Target, holo-ACP synthase from Faecalibaculum rodentium: MIEGTGCDLVRISRIDRYLDQLETRILSQADRRLAAGFSRKRRLEFAAGRFALKESLVKAFHGTRTAGSFLIETGESGQPVVVGERLRISCSVSHDGEYAMAWVVVES

Starting binder, a 114-residue nanobody (VHH): QVQLVESGGGLVQVGGSLRLSCVVSGSDITTAWMGWYRQAPGKRREMVADITSFGLTDYAGSVKGRFTISRDNAKKTSYLQMNNVKPEDTGVYYCRLELGGTYWGQGTQVTVSS

Predicted complex (target, then binder):
């Protein structure tokens, strides 16, 4: 049964001025280490995707959870994975240079 | 529909303090970005402070260290604490909400006098 869905669209240029704060606040420790090797452009795209995904998760849980309560890691194929949740969470992130988008489905 | 109502404006003496509030109705604000902008007579509307859905903040250089933006999602409210106000802080202060689109309040007048 679908318990919730969420999506979010983020203009990447909007988050540029917050990049360091976002990396500290939203990336896991492992993802911060991964991003440390990226160019600034790649860091920005990566952070924007994680931001959009966390916003989508908040919507999918109907605002009952804070964005900080979700742990997102990078899977074997480079995909985002939400870990440590009892409910089944499917998600995807995409970007096209100007925007990042995330989508989430939460199932019981 | 989404509505933003500013309050707390008025007359304040140089060096004084004032707290502005912006109450949002018609939507949950948990994922919204919020901000305060101001417009003096004959000038363009300028950013004063922004706060993201995660509570990350940014300020115009002219107000850093004097103004503080905050939010209370349970009350659907954004606050602007204005301390050590100066004559150049005089203007109409507008609340901004970014939630799938951009929404503005009607504005509240702040006048700094000696």
């Amino acid at each position: 049964m679908i318990e919730g869905t969420g999506c979010d669209l983020v203009r990447i240029s909007r988050i540029d001025r917050y990049l360091d704060q976002l990396e500290t606040r939203i990336l896991s420790q492992a993802d911060r280490r991964l991003a440390a090797g990226f160019s600034r452009k790649r860091r920005l795209e990566f952070a924007a995707g994680r931001f959009a995904l966390k916003e989508s998760l908040v919507k999918a849980f109907h605002g009952t959870r804070t964005a900080g309560s979700f742990l997102i890691e990078t899977g074997e194929s480079g995909q985002p994975v939400v870990v440590g949740e009892r409910l089944r969470i499917s998600c995807s992130v995409s970007h096209d240079g100007e925007y990042a988008m995330a989508w989430v489905v939460v199932e019981s | 529909q989404v509505q933003l109502v500013e309050s707390g404006g008025g007359l304040v003496q140089v060096g004084g303090s004032l707290r502005l509030s912006c109450v949002v109705s018609g939507s949950d604000i948990t994922t919204a970005w919020m901000g305060w902008y101001r417009q003096a007579p004959g000038k363009r509307r300028e950013m004063v402070a922004d706060i993201t859905s995660f509570g990350l903040t940014d300020y115009a250089g002219s107000v850093k260290g004097r103004f503080t933006i905050s939010r209370d999602n349970a009350k659907k409210t954004s606050y602007l604490q204005m301390n050590n106000v100066k004559p150049e802080d005089t203007g109409v202060y507008y609340c901004r909400l970014e939630l799938g689109g951009t929404y503005w309040g009607q504005g509240t007048q702040v006048t700094v006098s000696s």

The site on the target is mostly helical. It combines nonpolar and aromatic residues (Ile15, Tyr18, Leu22, Ile26, Phe51, Val58, Ala67) with charged and polar ones (Arg14, Arg17, Gln21, Arg25, Lys54, Glu55, Lys59), plus His62 and Gly63 in a loop. Numbering is sequential along each chain and follows no antibody scheme. All structures and binding effects here are computed, not measured.

Each round edits the parent sequence, meaning the best binder so far.

## Round 1

Thr30→Arg + Gly55→Asn alters CDR1 and CDR2 of the starting binder, which has no reliable placement on the target and so no contacts to describe. The modeled complex suggests that the edits leave binding about the same. The variant has no reliable placement either, and the parent sequence stays.

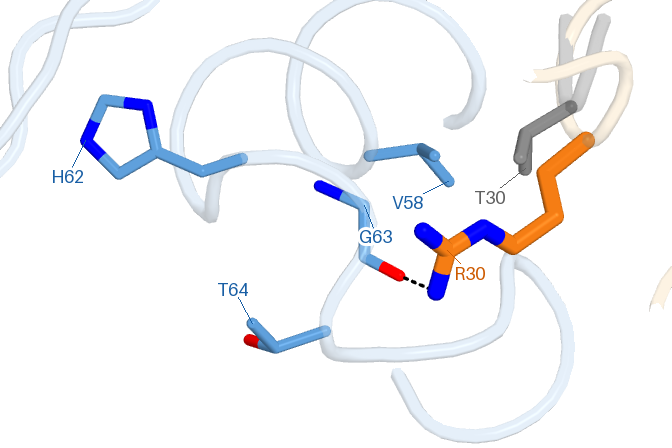
Thr30→Arg near target Val58, His62 and Gly63, with the old side chain in gray, the new one in orange and target residues in blue. Each close-up shows one of several predicted models, with close polar atoms joined by dashes; some don't hold up in repeat predictions, and the text doesn't count them.

## Round 2

Thr30→Ile + Asp50→Glu + Asp58→Trp again replaces residues with no defined contacts. Owing to these edits, the complex is predicted to strengthen greatly, and the variant becomes the parent sequence.

Binder Glu50 forms salt bridges with target Arg14 and Arg17 and a hydrogen bond to target Tyr18. Binder Trp58 lies against target Arg17 and Tyr18, while binder Ile30 grazes target Val58 and Gly63. The longer acid and the broad indole ring plausibly anchor the binder together, though no edit is tested alone.

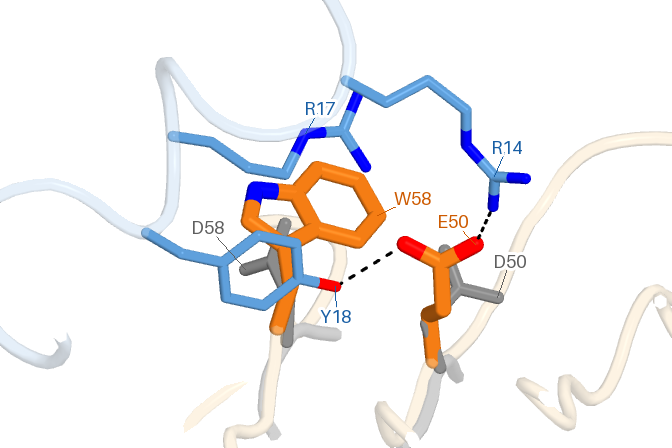
Asp58→Trp + Asp50→Glu beside target Arg14, Arg17 and Tyr18.

## Round 3

Trp33→Phe + Glu50→Asp + Trp58→Asp changes both residues facing target Arg17 and Tyr18, along with binder Trp33, which rests on target Arg14, Ile15, Tyr18 and Phe51. Relative to the parent sequence, predicted binding deteriorates sharply.

Binder Phe33 loses target Tyr18, and binder Asp50 keeps only the bridge to target Arg17. Binder Asp58 retains its neighbors and also bridges to that arginine, and binder Glu98 meets target Arg14. These gains apparently cannot make up for smaller side chains around the tyrosine.

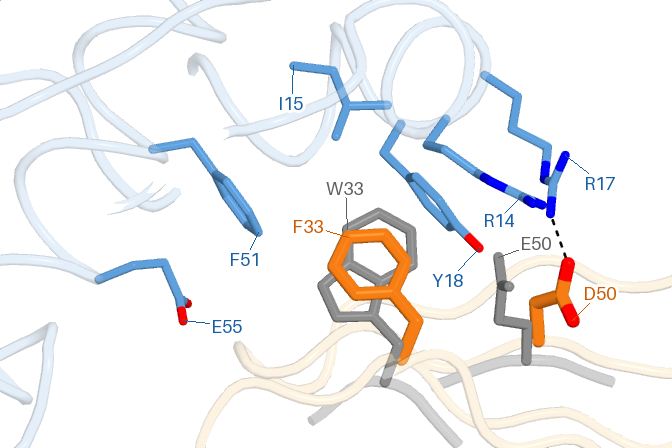
Trp33→Phe + Glu50→Asp among target Arg14, Ile15, Arg17, Tyr18 and Phe51.

## Round 4

Glu50→Asp + Gly55→Glu shortens the acid that engages target Arg14, Arg17 and Tyr18, and replaces a glycine that skims target Arg25. With these edits, the modeled complex seems far more loosely bound.

Binder Asp50 keeps the hydrogen bond but loses the salt bridges, and binder Glu55 still only skims target Arg25. Binder Arg96 no longer sits near the like charge of target Arg14. The shorter reach of aspartate is a likely cost, and losing the glycine may be another.

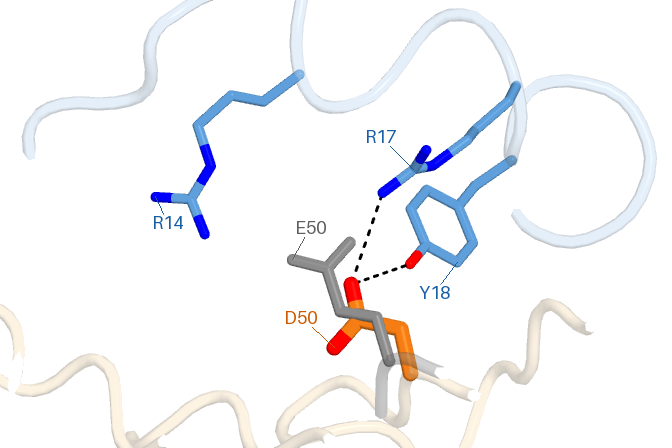
Glu50→Asp facing target Arg14, Arg17 and Tyr18.

## Round 5

Thr31→Lys + Leu56→Val replaces a threonine in light contact with target Glu55 and Lys59, and a leucine nestled among target Tyr18, Gln21, Leu22 and Arg25. The model suggests that the pair greatly loosens binding versus the parent sequence.

The variant has no dependable pose. Valine may be too short to fill the leucine's space, and the new lysine may be repelled by target Lys59.

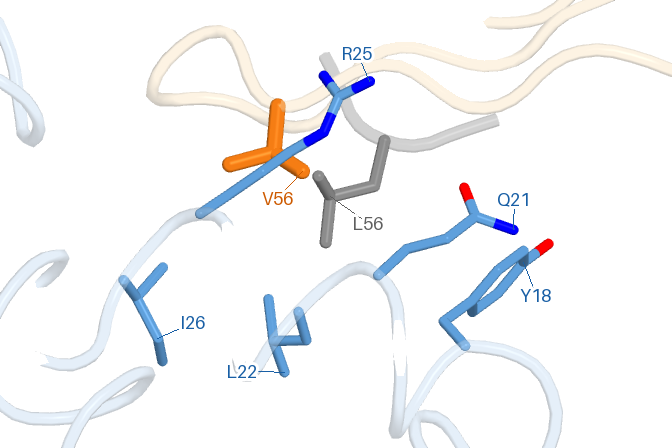
Leu56→Val among target Tyr18, Gln21, Leu22 and Arg25.

## Round 6

Phe54→Ser + Gly55→Arg changes neighbors in CDR2. Binder Phe54 contacts target Ile26, Phe51, Lys54, Glu55 and Ala67 and makes a backbone hydrogen bond to target Arg25, which the glycine brushes. Owing to the edits, the complex is expected to weaken greatly.

The binder's position becomes uncertain. Serine probably leaves a nonpolar patch uncovered, while arginine adds positive charge near target Arg25.

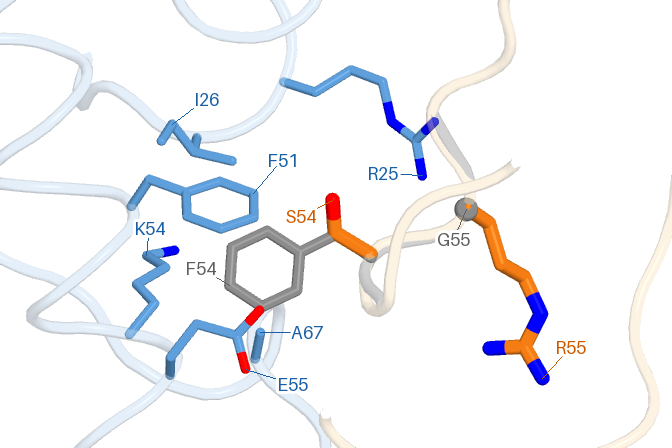
Phe54→Ser + Gly55→Arg laid onto the parent's pose, with target Arg25, Ile26, Phe51 and Lys54.

## Round 7

Glu50→Met + Ser53→Gln replaces the acid paired with target Arg14 and Arg17, and a serine hydrogen-bonded to target Glu55. Relative to the parent sequence, computed binding deteriorates severely.

No trustworthy pose emerges. Methionine has roughly glutamate's length but cannot form salt bridges, and glutamine may be too large for the serine's place.

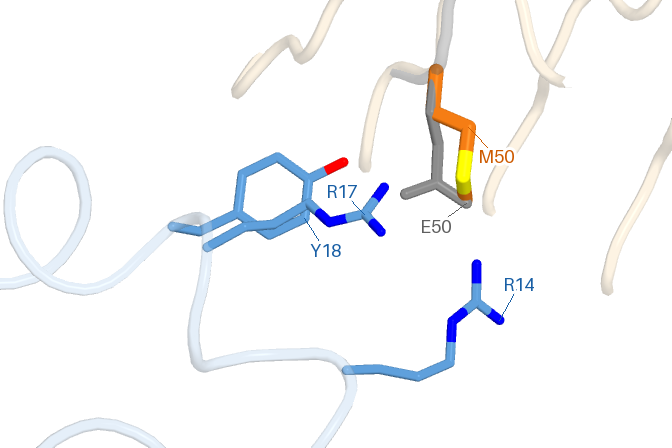
Glu50→Met laid onto the parent's pose, beside target Arg14, Arg17 and Tyr18.

## Round 8

Thr31→Val + Phe54→Leu changes the threonine at the edge of target Glu55 and Lys59, and the ring on the patch around target Ile26 and Phe51. With these edits, the modeled complex seems more tightly bound, and both pass into the parent sequence.

Binder Val31 settles against target Lys59. Binder Leu54 holds target Ile26, Phe51, Lys54 and Glu55, giving up target Ala67 and the backbone bond. Binder Thr52 and Leu56 now reach target Phe51, and binder Arg96 is no longer close to target Arg14. The smaller leucine may let CDR2 sit more snugly, although valine could share the credit.

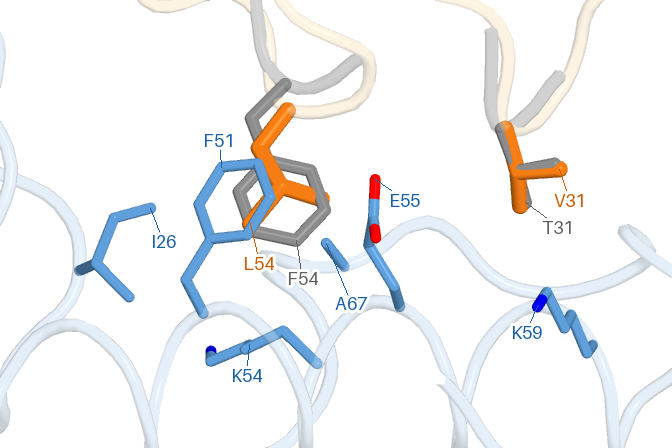
Phe54→Leu + Thr31→Val with target Ile26, Phe51, Lys54, Glu55 and Lys59.

## Round 9

Ile30→Leu + Met34→Leu edits a residue touching target Gly63 and another with no persistent target contact. The modeled complex suggests that the pair tightens binding, and this variant becomes the parent sequence.

Binder Leu30 still touches target Gly63, and binder Leu34 has no lasting contact either. Target Glu55 gains binder Val31 as a neighbor and loses binder Leu54. These small shifts do not explain the gain.

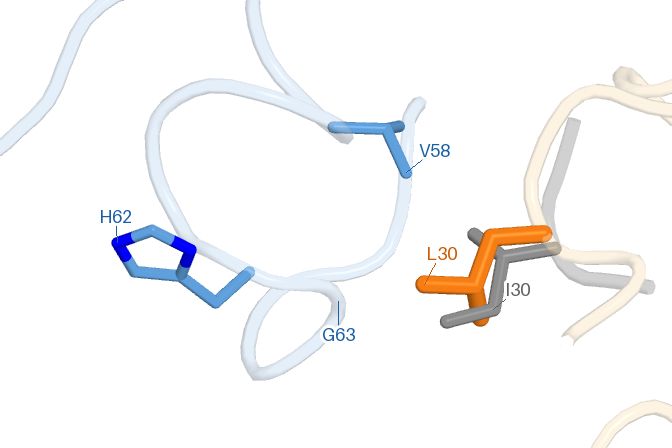
Ile30→Leu near target Val58, His62 and Gly63.

## Round 10

Thr52→Gly + Thr57→Gly removes two side chains. Binder Thr52 lies against target Tyr18 and Phe51, and binder Thr57 makes a backbone hydrogen bond to target Gln21. Owing to the edits, the predicted complex weakens greatly.

The binder can no longer be placed reliably. Lost packing and a more flexible CDR2 are both plausible causes.

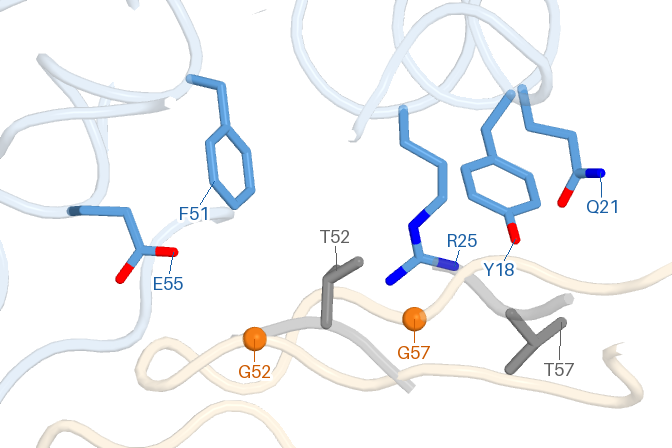
Thr52→Gly + Thr57→Gly with target Tyr18, Gln21 and Phe51.

## Round 11

Val31→Asp + Glu50→Asn + Leu54→Ser spans the interface. The valine touches target Glu55 and Lys59, the glutamate bonds to target Arg14 and Tyr18, and the leucine covers target Ile26, Phe51 and Lys54. Relative to the parent sequence, predicted binding deteriorates steeply.

The pose is unresolved. The likely costs are a lost salt bridge and polar groups where nonpolar ones fitted, but their shares cannot be separated.

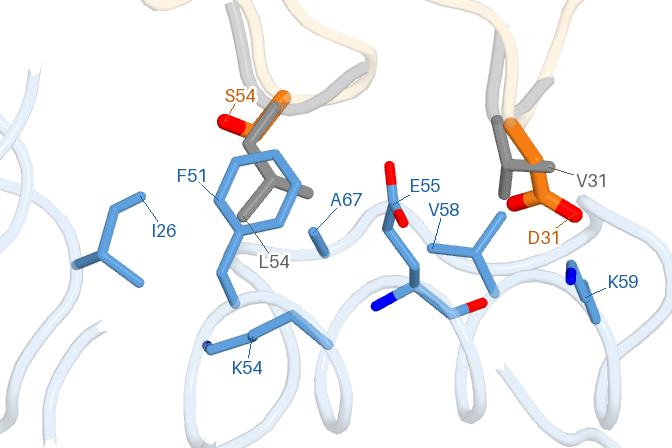
Leu54→Ser + Val31→Asp laid onto the parent's pose, with target Ile26, Phe51, Glu55 and Lys59.

## Round 12

Gly55→Ser + Leu56→Lys + Thr57→Asp centers on a leucine surrounded by target Tyr18, Gln21, Leu22, Arg25, Ile26 and Phe51. The glycine brushes target Arg25, and the threonine has its backbone bond to target Gln21. With these edits, the computed complex seems much more loosely bound.

The model finds no convincing arrangement. Lysine would put a charge in a largely nonpolar hollow beside an arginine, which is probably costly.

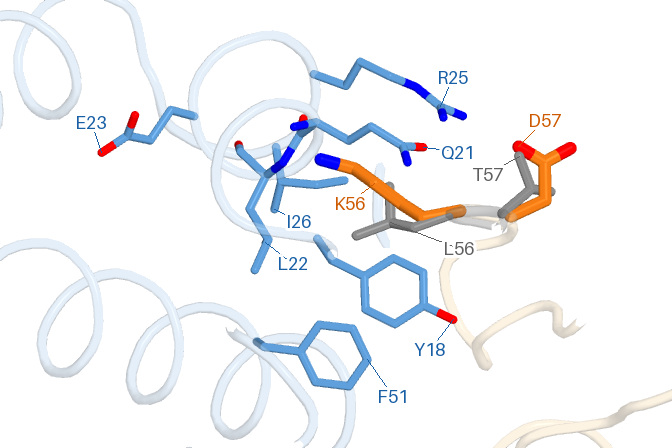
Leu56→Lys + Thr57→Asp laid onto the parent's pose, among target Tyr18, Gln21, Leu22 and Arg25.

## Round 13

Val31→Asn + Trp58→Asp replaces the valine against target Glu55 and Lys59 and the indole against target Arg17 and Tyr18. The modeled complex suggests that the pair loosens binding versus the parent sequence.

Binder Asn31 keeps the valine's neighbors, and binder Asp58 still touches target Tyr18. Binder Asp58 and Glu50 both gain salt bridges to target Arg17, while binder Trp33 loses a hydrogen bond to target Glu55. Extra charge pairing may be worth less here than the indole's broad surface.

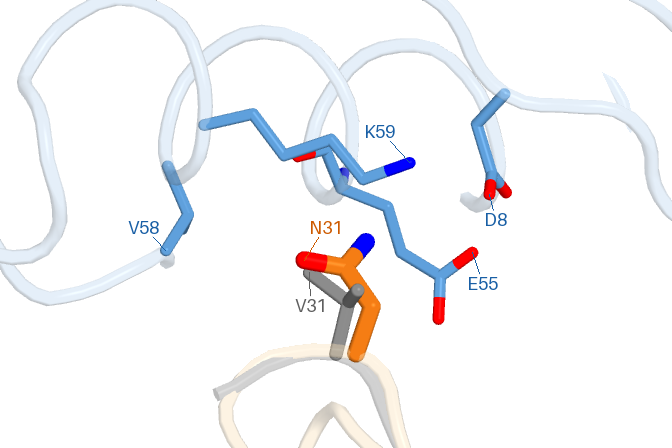
Val31→Asn near target Glu55, Val58 and Lys59.

## Round 14

Trp33→Phe + Leu54→Phe changes the tryptophan that spans target Arg14, Ile15, Tyr18 and Phe51 and hydrogen-bonds to target Glu55, plus the leucine on target Ile26, Phe51 and Lys54. Owing to the edits, the complex is predicted to weaken greatly.

Binder Phe33 keeps only target Arg14 and Phe51, and has no ring NH to donate. Binder Phe54 regains its earlier contacts, but binder Leu56 loses target Phe51. As round 3 also hints, position 33 probably needs the full indole, though the ring at 54 may add to the loss.

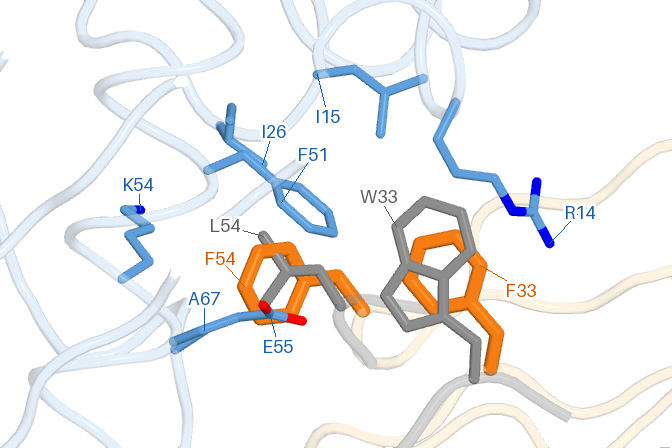
Leu54→Phe + Trp33→Phe with target Arg14, Ile15, Ile26, Phe51 and Glu55.

## Round 15

Glu50→Asp + Trp58→Asp edits the acid bonded to target Arg14 and Tyr18 and the ring lying on target Arg17 and Tyr18. Relative to the parent sequence, modeled binding deteriorates.

Binder Asp50 only grazes target Arg17 and Tyr18, while binder Asp58 bridges to the arginine and touches the tyrosine. Position 50 keeps its charge yet loses its bonds, which suggests that reach matters there.

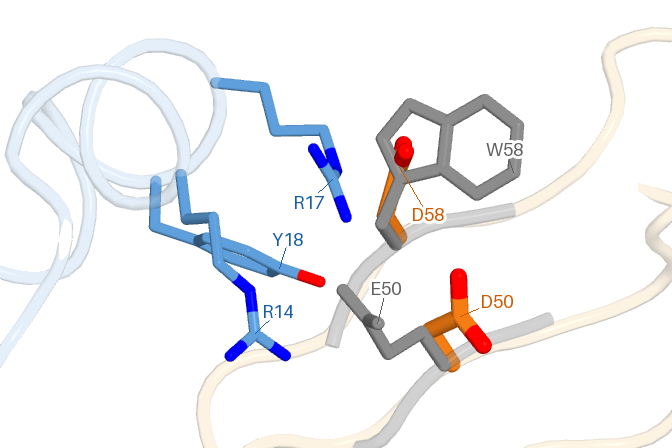
Trp58→Asp + Glu50→Asp facing target Arg14, Arg17 and Tyr18.

## Round 16

Ser53→Met + Leu54→Ile + Leu56→Phe replaces the serine bonded to target Glu55 and both leucines on target Ile26 and Phe51. With these edits, the predicted complex seems far more loosely bound.

Binder Met53 lies along target Glu55, Val58 and Lys59 without the hydrogen bond. Binder Ile54 and Phe56 both miss target Ile26, and binder Trp33 loses target Ile15 and Tyr18. The new shapes appear to shift the interface, so nonpolar character alone is probably insufficient.

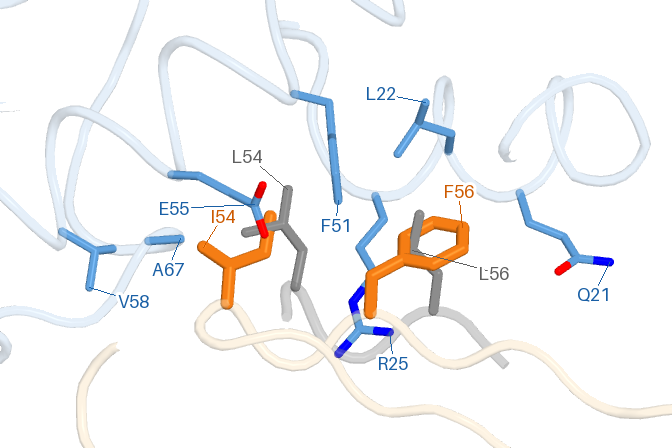
Leu56→Phe + Leu54→Ile among target Gln21, Leu22, Arg25, Phe51 and Val58.

## Round 17

Ser53→Lys + Gly55→Glu changes the serine hydrogen-bonded to target Glu55 and the glycine skimming target Arg25. The modeled complex suggests that the pair greatly loosens binding versus the parent sequence.

Binder Lys53 forms a salt bridge with target Asp8 but sits near the like charge of target Lys59. Binder Glu55 makes only a backbone hydrogen bond with target Arg25. Target Glu55 loses its hydrogen bonds from binder positions 33 and 53, which, with the repulsion, probably outweighs the gains.

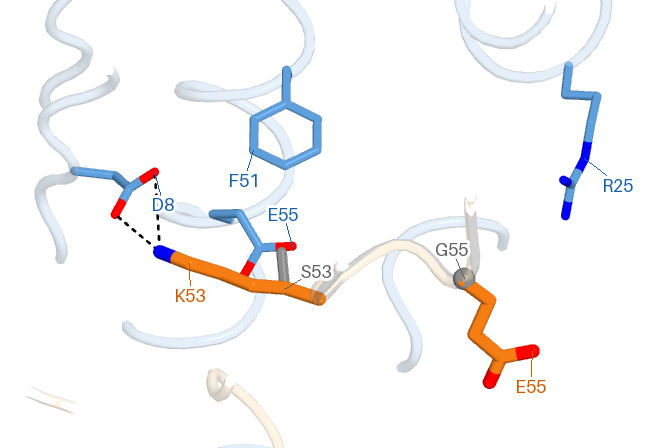
Ser53→Lys + Gly55→Glu with target Asp8, Arg25, Phe51 and Glu55.

## Round 18

Leu30→Phe + Ser53→Ala + Leu56→Arg alters the contacts with target Gly63, target Glu55 and the hollow around target Leu22, respectively. Owing to the edits, the complex is expected to weaken severely.

No credible pose remains. Alanine lacks the hydrogen-bonding hydroxyl, and arginine probably suits the hollow poorly. The effect of binder Phe30 is unknown.

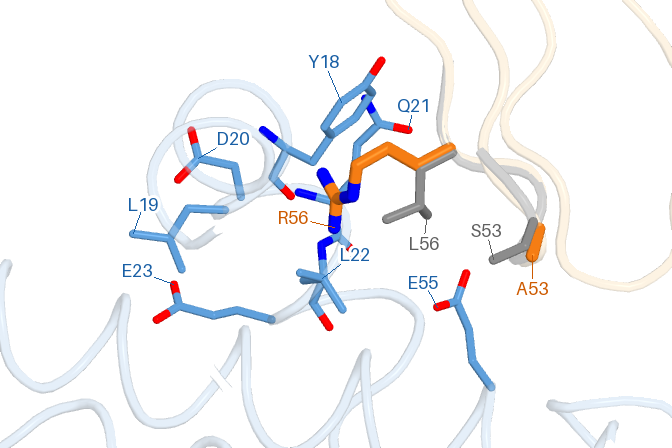
Leu56→Arg + Ser53→Ala laid onto the parent's pose, near target Tyr18, Gln21, Leu22 and Glu55.

## Round 19

Leu54→Pro + Leu56→Phe replaces the leucines that share target Ile26 and Phe51. Relative to the parent sequence, predicted binding deteriorates sharply.

The binder's placement is again uncertain. Proline may distort the CDR2 turn, and phenylalanine may be too bulky at position 56, as round 16 also hints.

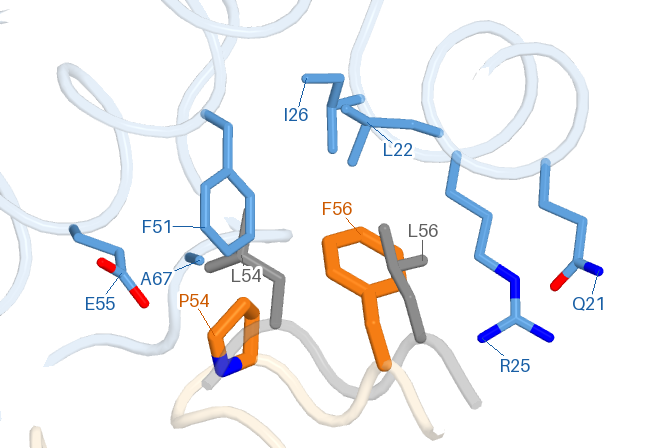
Leu56→Phe + Leu54→Pro among target Leu22, Arg25, Ile26 and Phe51.

## The resulting binder

The best design overall comes from round 9. It carries Thr30→Leu + Thr31→Val + Met34→Leu + Asp50→Glu + Phe54→Leu + Asp58→Trp, has a confidently modeled interface, and is predicted to bind far better than the start.

Final sequence: QVQLVESGGGLVQVGGSLRLSCVVSGSDILVAWLGWYRQAPGKRREMVAEITSLGLTWYAGSVKGRFTISRDNAKKTSYLQMNNVKPEDTGVYYCRLELGGTYWGQGTQVTVSS

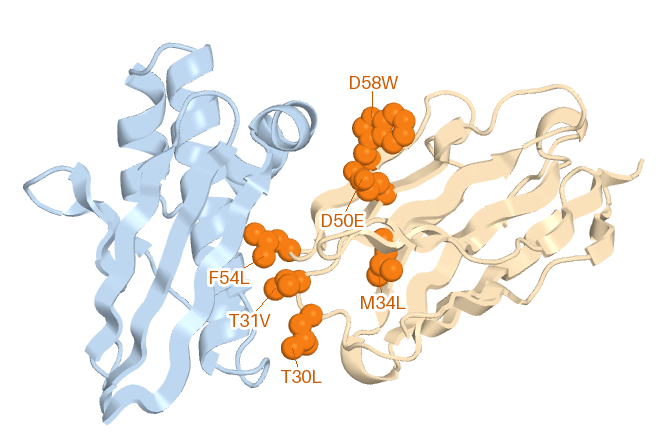
The whole final complex, with the target in pale blue, the binder in pale orange and side chains that differ from the start as orange spheres.

## What the target wants

Because the edits come in groups, preferences at single positions are inferences. Around target Arg14, Arg17 and Tyr18, the predictions favor a long acid and broad aromatic rings: binder Glu50, Trp33 and Trp58. Over target Leu22, Ile26 and Phe51, they favor leucines at binder positions 54 and 56, supported by binder Thr52 and by the backbone bond between binder Thr57 and target Gln21. Target Glu55 appears best served by neutral hydrogen-bond donors, binder Ser53 and Trp33. At the rim, modest nonpolar side chains, binder Leu30 and Val31, suit target Gly63 and Lys59.

On the binder, the predictions disfavor shortening or neutralizing Glu50, shrinking either tryptophan, enlarging Ser53, and replacing the CDR2 threonines with glycine. They also disfavor polar, charged or differently shaped side chains in place of Leu54 and Leu56, and give no reason to replace Gly55. On this highly charged site, they favor preserving close packing and existing hydrogen bonds over trading them for new salt bridges.